A threonine near the end of the target's last helix lay in the middle of the binding site, with a lysine and several arginines around it. The target was a bacterial four helix bundle protein, and the binder was a 70-residue minibinder.

Target sequence: MQNLRNDLSERLLEFAANTIKLGARLGRTAAGRHVAGQLMRSGTSSGANYEEACGAESRPDFIHKLQIVLKEVKEPLYWLRLIQKASLIHPADQNLSALLQEATELANIVAKSIITARTPR

Starting binder: MRKEIEKAMSEYFKELLDKSGLSVSDKMAFMIEFRWEVKQLTDEEIEEFDKNGFEEWVKSLFEELKKALE

Backbone model:
């Protein structure tokens, strides 16, 4: 019940905050600093694009903007997978696995919302 | 008046979701569509729902979204 009251906007904001926190742990090497920058940039952009989608004034515009959000949520997923593959953070790290799972779930939610937005009315 | 009717419509839609057996991700997707659909309603349409009720409209949207996911 309470999870249905949590706005996707709030989940995306929390996701962005957590990508910033994770990125702060990557500063020990030049590769880590590069990946941290990319993760933080991409992790913060998806929520802003979702706010634009919420303001869409037609169904085709709504669908188009949700497609942009889907693309934007998938980008931090790439950087998180790279952190894992390159062992920049221990692969058993709970915060890393939680962010991988959340990015995947957010992408799934947005993909499903595009399907529902295409419903004829 | 508009905020009160929108809140009542949302609570009814959430009741339909709670009884549906849908996954959490499906429920969130339905909620995204519902909120956008309600935002598109004119003040006149909201006034009509206040006078004549909104349950048929909300239930119809819910059933159409279920078909979209089949």
């Amino acid at each position: 019940m309470q999870n249905l009251r949590n706005d996707l906007s709030e989940r995306l904001l929390e996701f962005a905050a957590n990508t910033i926190k994770l990125g702060a742990r990557l500063g020990r090497t030049a590769a880590g600093r590069h990946v941290a920058g990319q993760l933080m940039r991409s992790g913060t952009s998806s929520g802003a694009n979702y706010e634009e989608a919420c303001g869409a004034e037609s169904r085709p515009d709504f669908i188009h903007k949700l497609q942009i959000v889907l693309k934007e949520v998938k980008e931090p997923l790439y950087w998180l997978r790279l952190i894992q593959k390159a062992s920049l953070i221990h692969p058993a790290d709970q915060n890393l696995s939680a962010l991988l799972q959340e990015a995947t779930e957010l992408a799934n939610i947005v993909a499903k919302s595009i399907i529902t937005a295409r419903t004829p009315r | 008046m508009r905020k009160e009717i929108e809140k009542a419509m949302s609570e009814y839609f959430k009741e339909l979701l709670d009884k549906s057996g849908l996954s959490v991700s499906d429920k969130m997707a339905f909620m995204i569509e519902f909120r956008w659909e309600v935002k598109q309603l004119t003040d006149e349409e909201i006034e009509e729902f206040d006078k004549n009720g909104f349950e048929e409209w909300v239930k119809s949207l819910f059933e159409e979204l279920k078909k979209a996911l089949e």

That threonine, T116, met F30 and E33 from the binder's helix 2 and L65 and L69 from its helix 4. Helix 2 also ran across the site from target K112 to the loop around target E57. Each design mutated the template, meaning the best binder so far, and replaced it only if predicted to be better. All structures and outcomes here were model predictions, and experiments might show something different.

## Design 1: L65Y

L65Y was predicted to leave the stability of the complex about unchanged. On helix 4, tyrosine rested against target T116 as leucine had, while binder E33 gained contact with target A117 and binder L69 with target I115. The position apparently had room for a ring but little use for one, and L65 stayed.

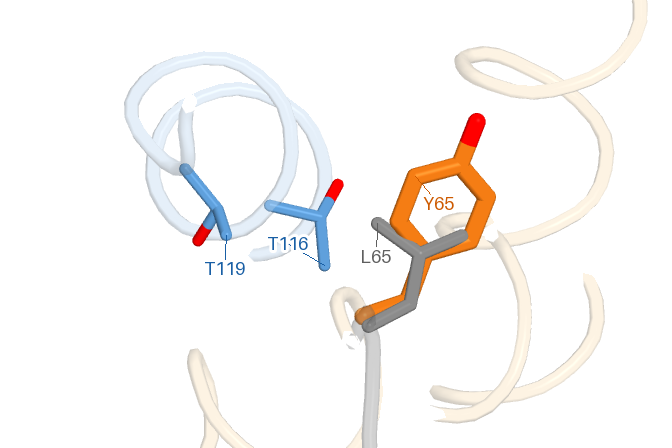
L65Y beside target T116 and T119, with the old side chain gray, the new one orange and target residues blue. Each close-up shows one of several predicted models, with close polar atoms joined by dashes; only those that persist from model to model count as bonds in the text.

## Design 2: K27E/A29H

The prediction for K27E/A29H was greatly reduced binding. On helix 2, K27 had only grazed target L4, whereas A29 had nestled against target K112 and S113. The variant could not be placed reliably on the target. Histidine may have been too large for the alanine's space, but neither mutation was tested alone.

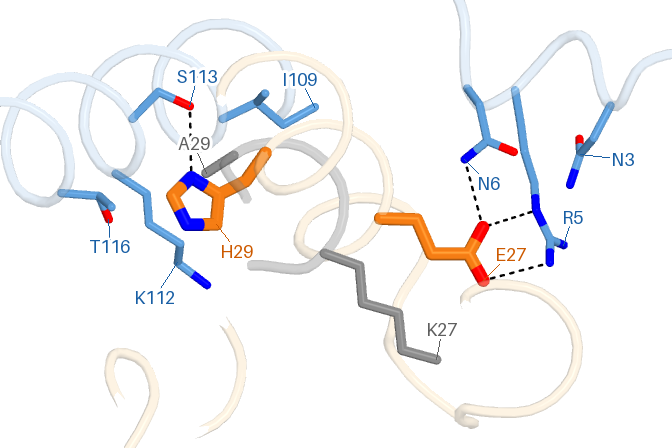
K27E/A29H with nearby target residues, including R5, K112, S113 and T116.

## Design 3: Q40K

Q40K was modelled as an affinity-reducing change. The helix 2 glutamine had brushed target A56 and E57, and lysine brought a positive charge close to target R59. Binder W36 also lost its hydrogen bond to the target's A56 backbone. Repulsion and that loss plausibly outweighed a new salt bridge between binder E33 and target R121.

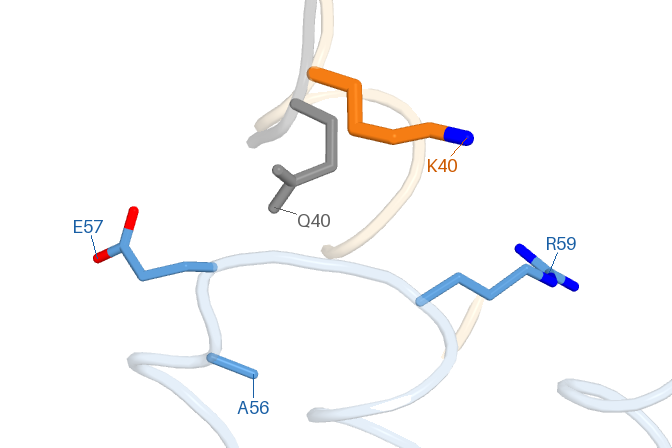
Q40K with target A56, E57 and R59.

## Design 4: S25E

With S25E, engagement with the target was expected to be preserved. Serine on helix 2 had hydrogen-bonded to target N108 and K112. Glutamate formed a salt bridge with K112 and leaned on target N108 and I109, but it also approached the target's negative E105. Attraction and repulsion may have cancelled, and S25 stayed.

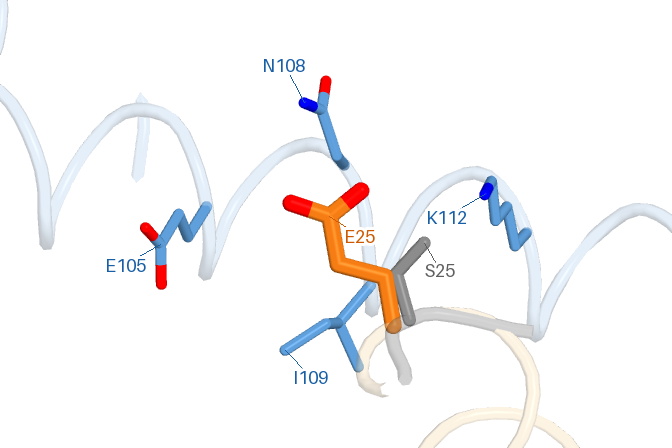
S25E among target E105, N108, I109 and K112.

## Design 5: E37I/D50E

E37I/D50E greatly loosened the binder's predicted grip, leaving no dependable binding pose. E37 on helix 2 had formed salt bridges with target R59 and R121, which isoleucine cannot make, while D50 on helix 3 had no lasting target contact. E37I was therefore the likelier cause, although this design could not separate the two.

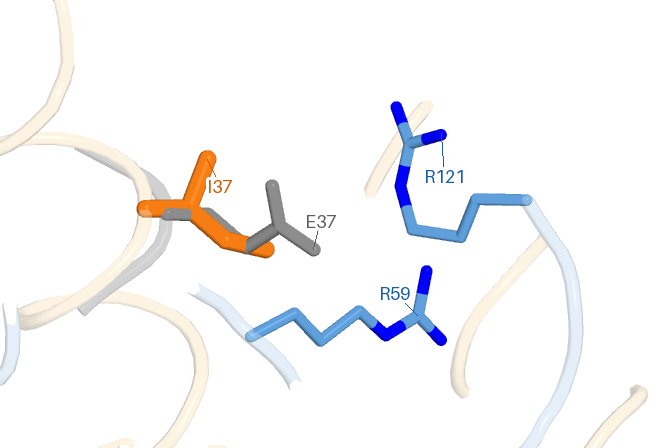
E37I with target R59 and R121.

## Design 6: A29E/E64Y

In the A29E/E64Y variant, predicted recognition of the target was far poorer, and its placement was uncertain. Binder A29 had sat against target K112 and S113, while E64 on helix 4 had skimmed target T119 and R121. As in design 2, crowding at position 29 was plausible, but the accompanying mutation could also have been responsible.

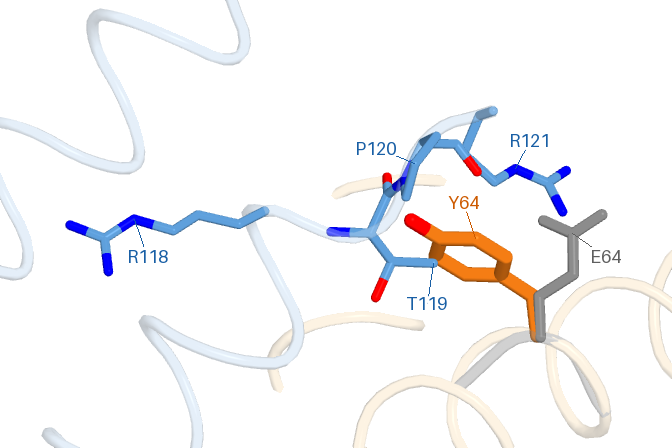
E64Y near target R118, T119, P120 and R121, with the variant laid onto the template's pose.

## Design 7: E37Y

E37Y was predicted to destabilize the complex severely, and no trustworthy pose emerged. This time binder position 37 changed alone. Tyrosine removed the negative charge that had paired with target R59 and R121 and added bulk. Together with design 5, this suggested that the template needed an acidic group between those arginines.

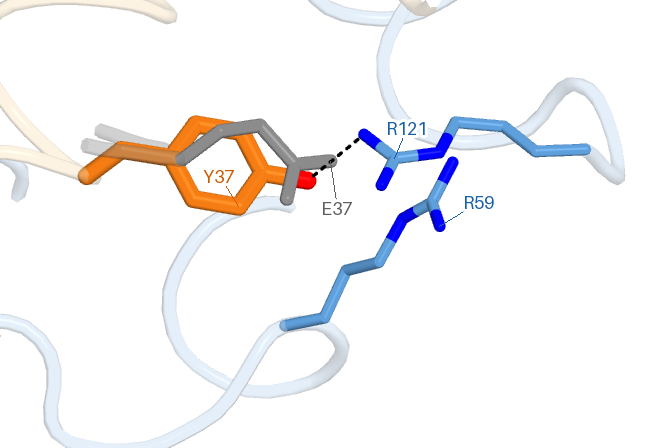
E37Y with target R59 and R121.

## Design 8: Q40M

The prediction for Q40M was enhanced binding, and this design became the template. Where glutamine had made only glancing contact with the target loop, methionine lay against target E57. A flexible, uncharged chain could plausibly cover that residue's aliphatic portion without the repulsion lysine had met near target R59.

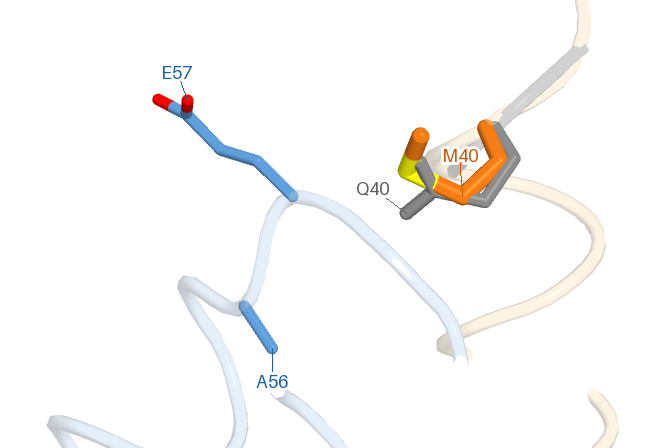
Q40M beside target A56 and E57.

## Design 9: A68V

A68V was computed to be roughly affinity-neutral and was not kept. On helix 4, valine retained alanine's contact with target T119 and also reached target I115. Contacts shifted elsewhere: binder K39 replaced W36 in bonding to the target's A56 backbone, and binder R35 lost its salt bridge to target D7. Gains and losses seemed to balance.

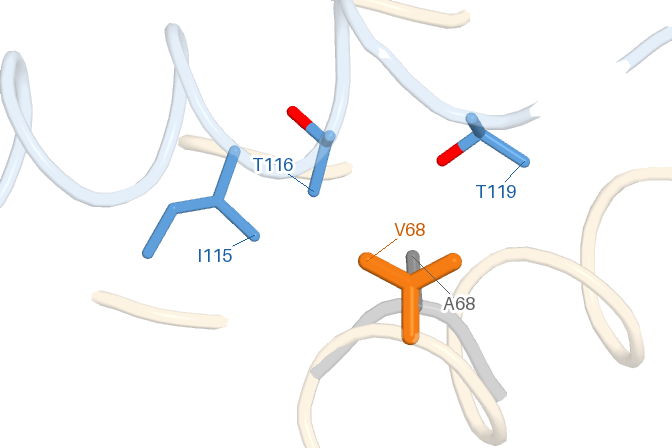
A68V with target I115, T116 and T119.

## Design 10: R35S

When the binder took on R35S, its modelled engagement was preserved. Arginine on helix 2 had paired with target D7, whereas serine made no consistent contact. Exposed salt bridges often contribute little because water competes for both charges, which may have applied here. The template kept R35.

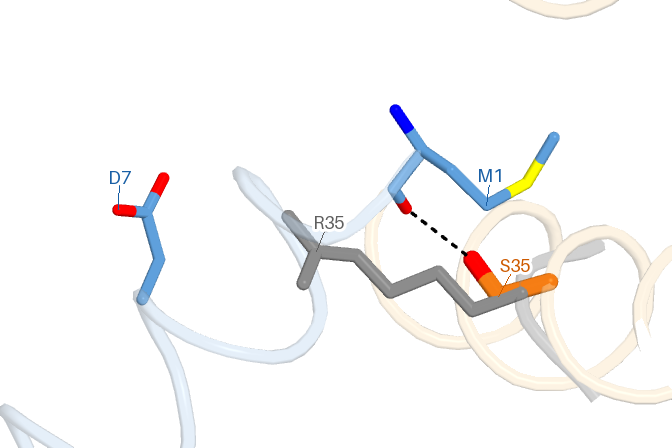
R35S with target M1 and D7.

## Design 11: M28L

M28L loosened the binder's predicted grip. From helix 2, methionine had reached target L8, R11 and I109, but leucine touched only I109. Although both are hydrophobic, the shorter, branched leucine apparently could not span the target's first and last helices.

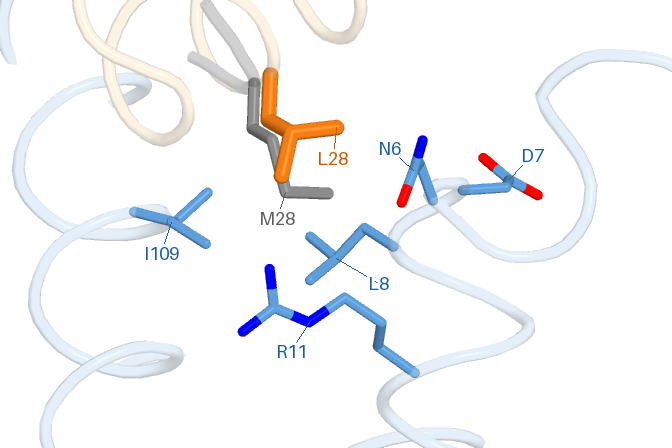
M28L among target N6, D7, L8, R11 and I109.

## Design 12: L61F

In the L61F variant, computed recognition was poorer. The ring on helix 4 lay against target R121, which leucine had only grazed in this template, and binder E33 gained hydrogen bonds to target T116 and A117. However, binder E64 lost its salt bridge to R121, and binder S25 its packing against target K112. The larger residue may have disturbed the wider fit.

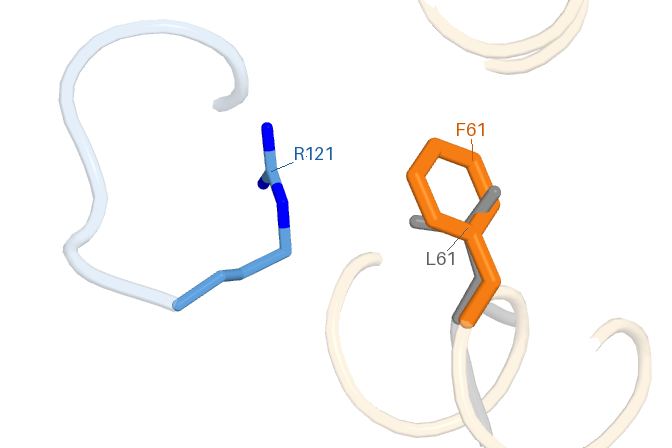
L61F beside target R121.

## Design 13: E33R

E33R was predicted to stabilize the complex greatly, and it joined Q40M in the template. Glutamate on helix 2 had formed a salt bridge with target R59 and rested on target T116. Arginine kept the T116 contact and hydrogen-bonded to the backbone of target T116, A117 and T119. Binder A29 also gained a backbone hydrogen bond with T116.

The new residue lay near the like-charged target R59, and the salt bridges from binder E37 to R59 and from binder E64 to target R121 disappeared. The end of a helix exposes carbonyl oxygens that arginine is well suited to cap, and this probably outweighed those costs.

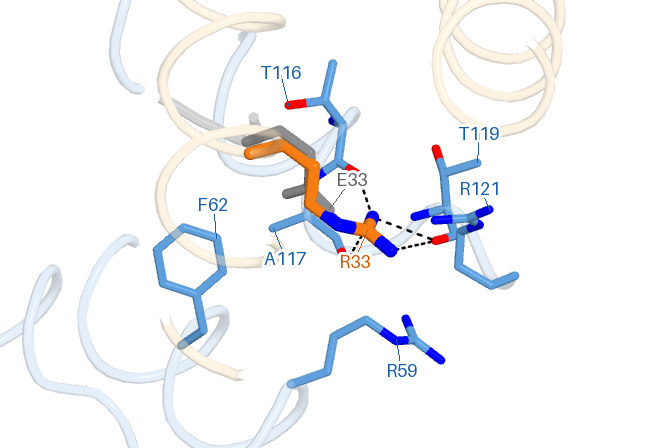
E33R among target R59, F62, T116, A117, T119 and R121.

## Design 14: F30M/K39R

The prediction for F30M/K39R was enhanced binding, and both helix 2 mutations entered the template. Methionine only brushed target T116, where phenylalanine had rested, and arginine gave up lysine's hydrogen bond to the target's C54 backbone. These lighter contacts did not explain the gain. A small repositioning may have helped, since binder E64 regained its bridge to target R121 and binder L69 reached target K112, though binder W57 lost a backbone hydrogen bond with R121.

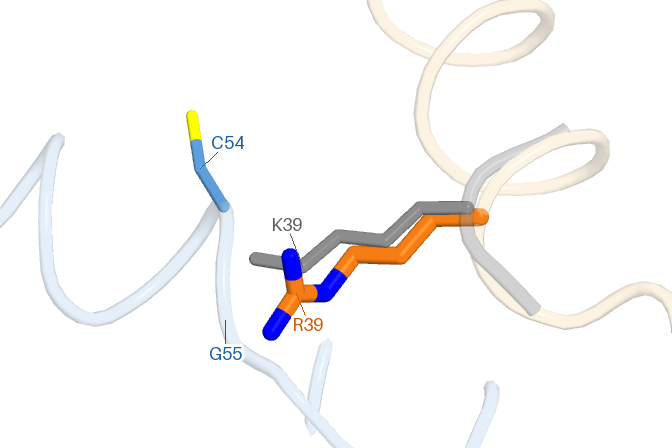
K39R beside target C54 and G55.

## Design 15: E48D

E48D was modelled as an affinity-neutral change and was not adopted. Neither acidic residue made lasting contact with the target from helix 3. Contacts appeared between binder M28 and target R11 and between binder R35 and target D7, without evident benefit.

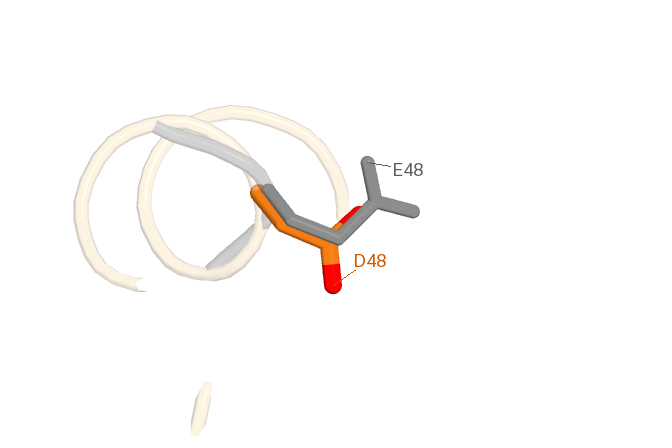
E48D, with no target residue close enough to be drawn.

## Design 16: R39K

With R39K, engagement was expected to be preserved. Restoring lysine replaced arginine's faint contact with target C54 and G55 with the original hydrogen bond to the C54 backbone. Since the reversal made little difference, F30M was the likelier source of the gain in design 14. The template retained R39.

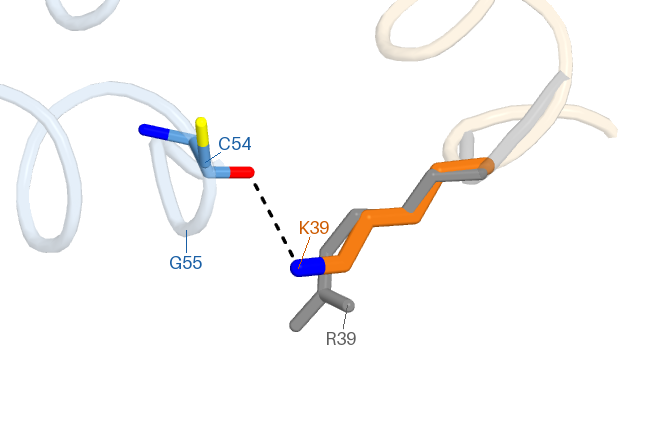
R39K beside target C54 and G55.

## Design 17: E64D

E64D kept the predicted grip about as it was. Aspartate on helix 4 maintained the salt bridge to target R121, whose long side chain could presumably adjust to a shorter partner. E64 stayed.

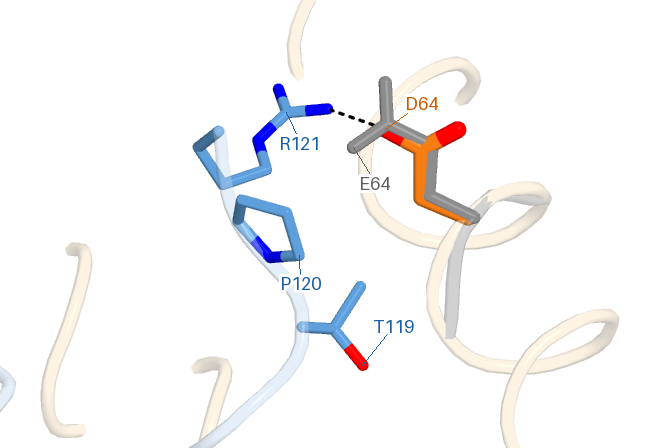
E64D with target T119, P120 and R121.

## Design 18: D18Y

In the D18Y variant, predicted recognition was intact but no better. Neither residue held a stable target contact from helix 1, so the ring probably had nothing to bury itself against. D18 stayed.

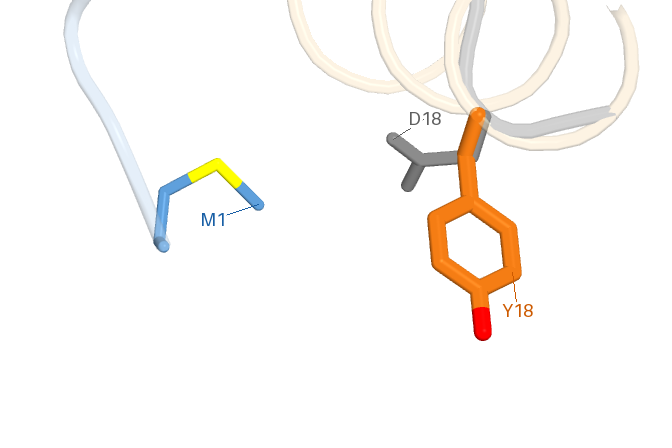
D18Y with target M1.

## Design 19: D26N

D26N left the modelled complex about as stable as before and was not kept. On helix 2, asparagine still lay against target K112, with a hydrogen bond replacing the salt bridge, and binder A29 regained contact with target S113. A neutral polar partner seemed sufficient here.

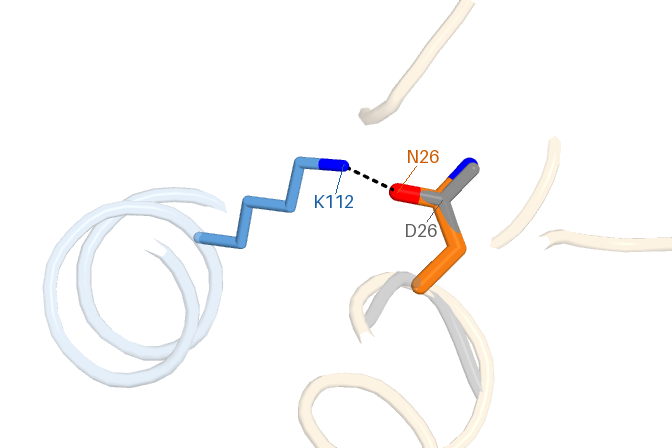
D26N beside target K112.

## The best design and what the target favored

The best binder overall was design 14, carrying F30M/E33R/K39R/Q40M. It was predicted to bind far better than the starting binder, and its interface was modelled with confidence.

Final binder: MRKEIEKAMSEYFKELLDKSGLSVSDKMAMMIRFRWEVRMLTDEEIEEFDKNGFEEWVKSLFEELKKALE

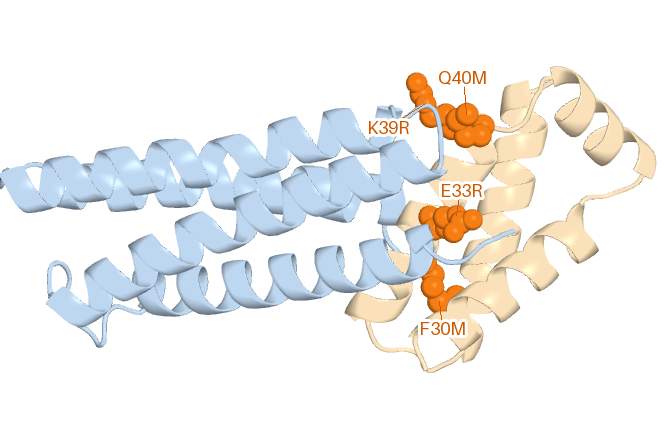
The whole final complex, with the target pale blue, the binder pale orange and the side chains that differ from the start as orange spheres.

The predictions favored an interface carried by binder helix 2, above all with arginine at position 33 to bond to the target backbone from T116 to T119. They preferred long, uncharged methionines at binder position 28, spanning target L8 and I109, and at 40, against target E57. Less direct evidence supported methionine at 30. Binder I32 and W36 supplied hydrophobic contact around target F62, and L69 around target I115, although none was varied. On helix 4, leucine was preferred at 61 and sufficient at 65. Binder positions 25, 26, 35 and 39 tolerated the polar alternatives tried, and 64 accepted either acid.

The predictions disfavored lysine at binder position 40, leucine at 28 and phenylalanine at 61. They also argued against enlarging binder A29, though only paired mutations tested it, and against replacing binder E37 with a bulky uncharged residue, at least while position 33 was still glutamate. Near the target's arginines, added positive charge was favored where it also gained backbone hydrogen bonds and disfavored where it did not.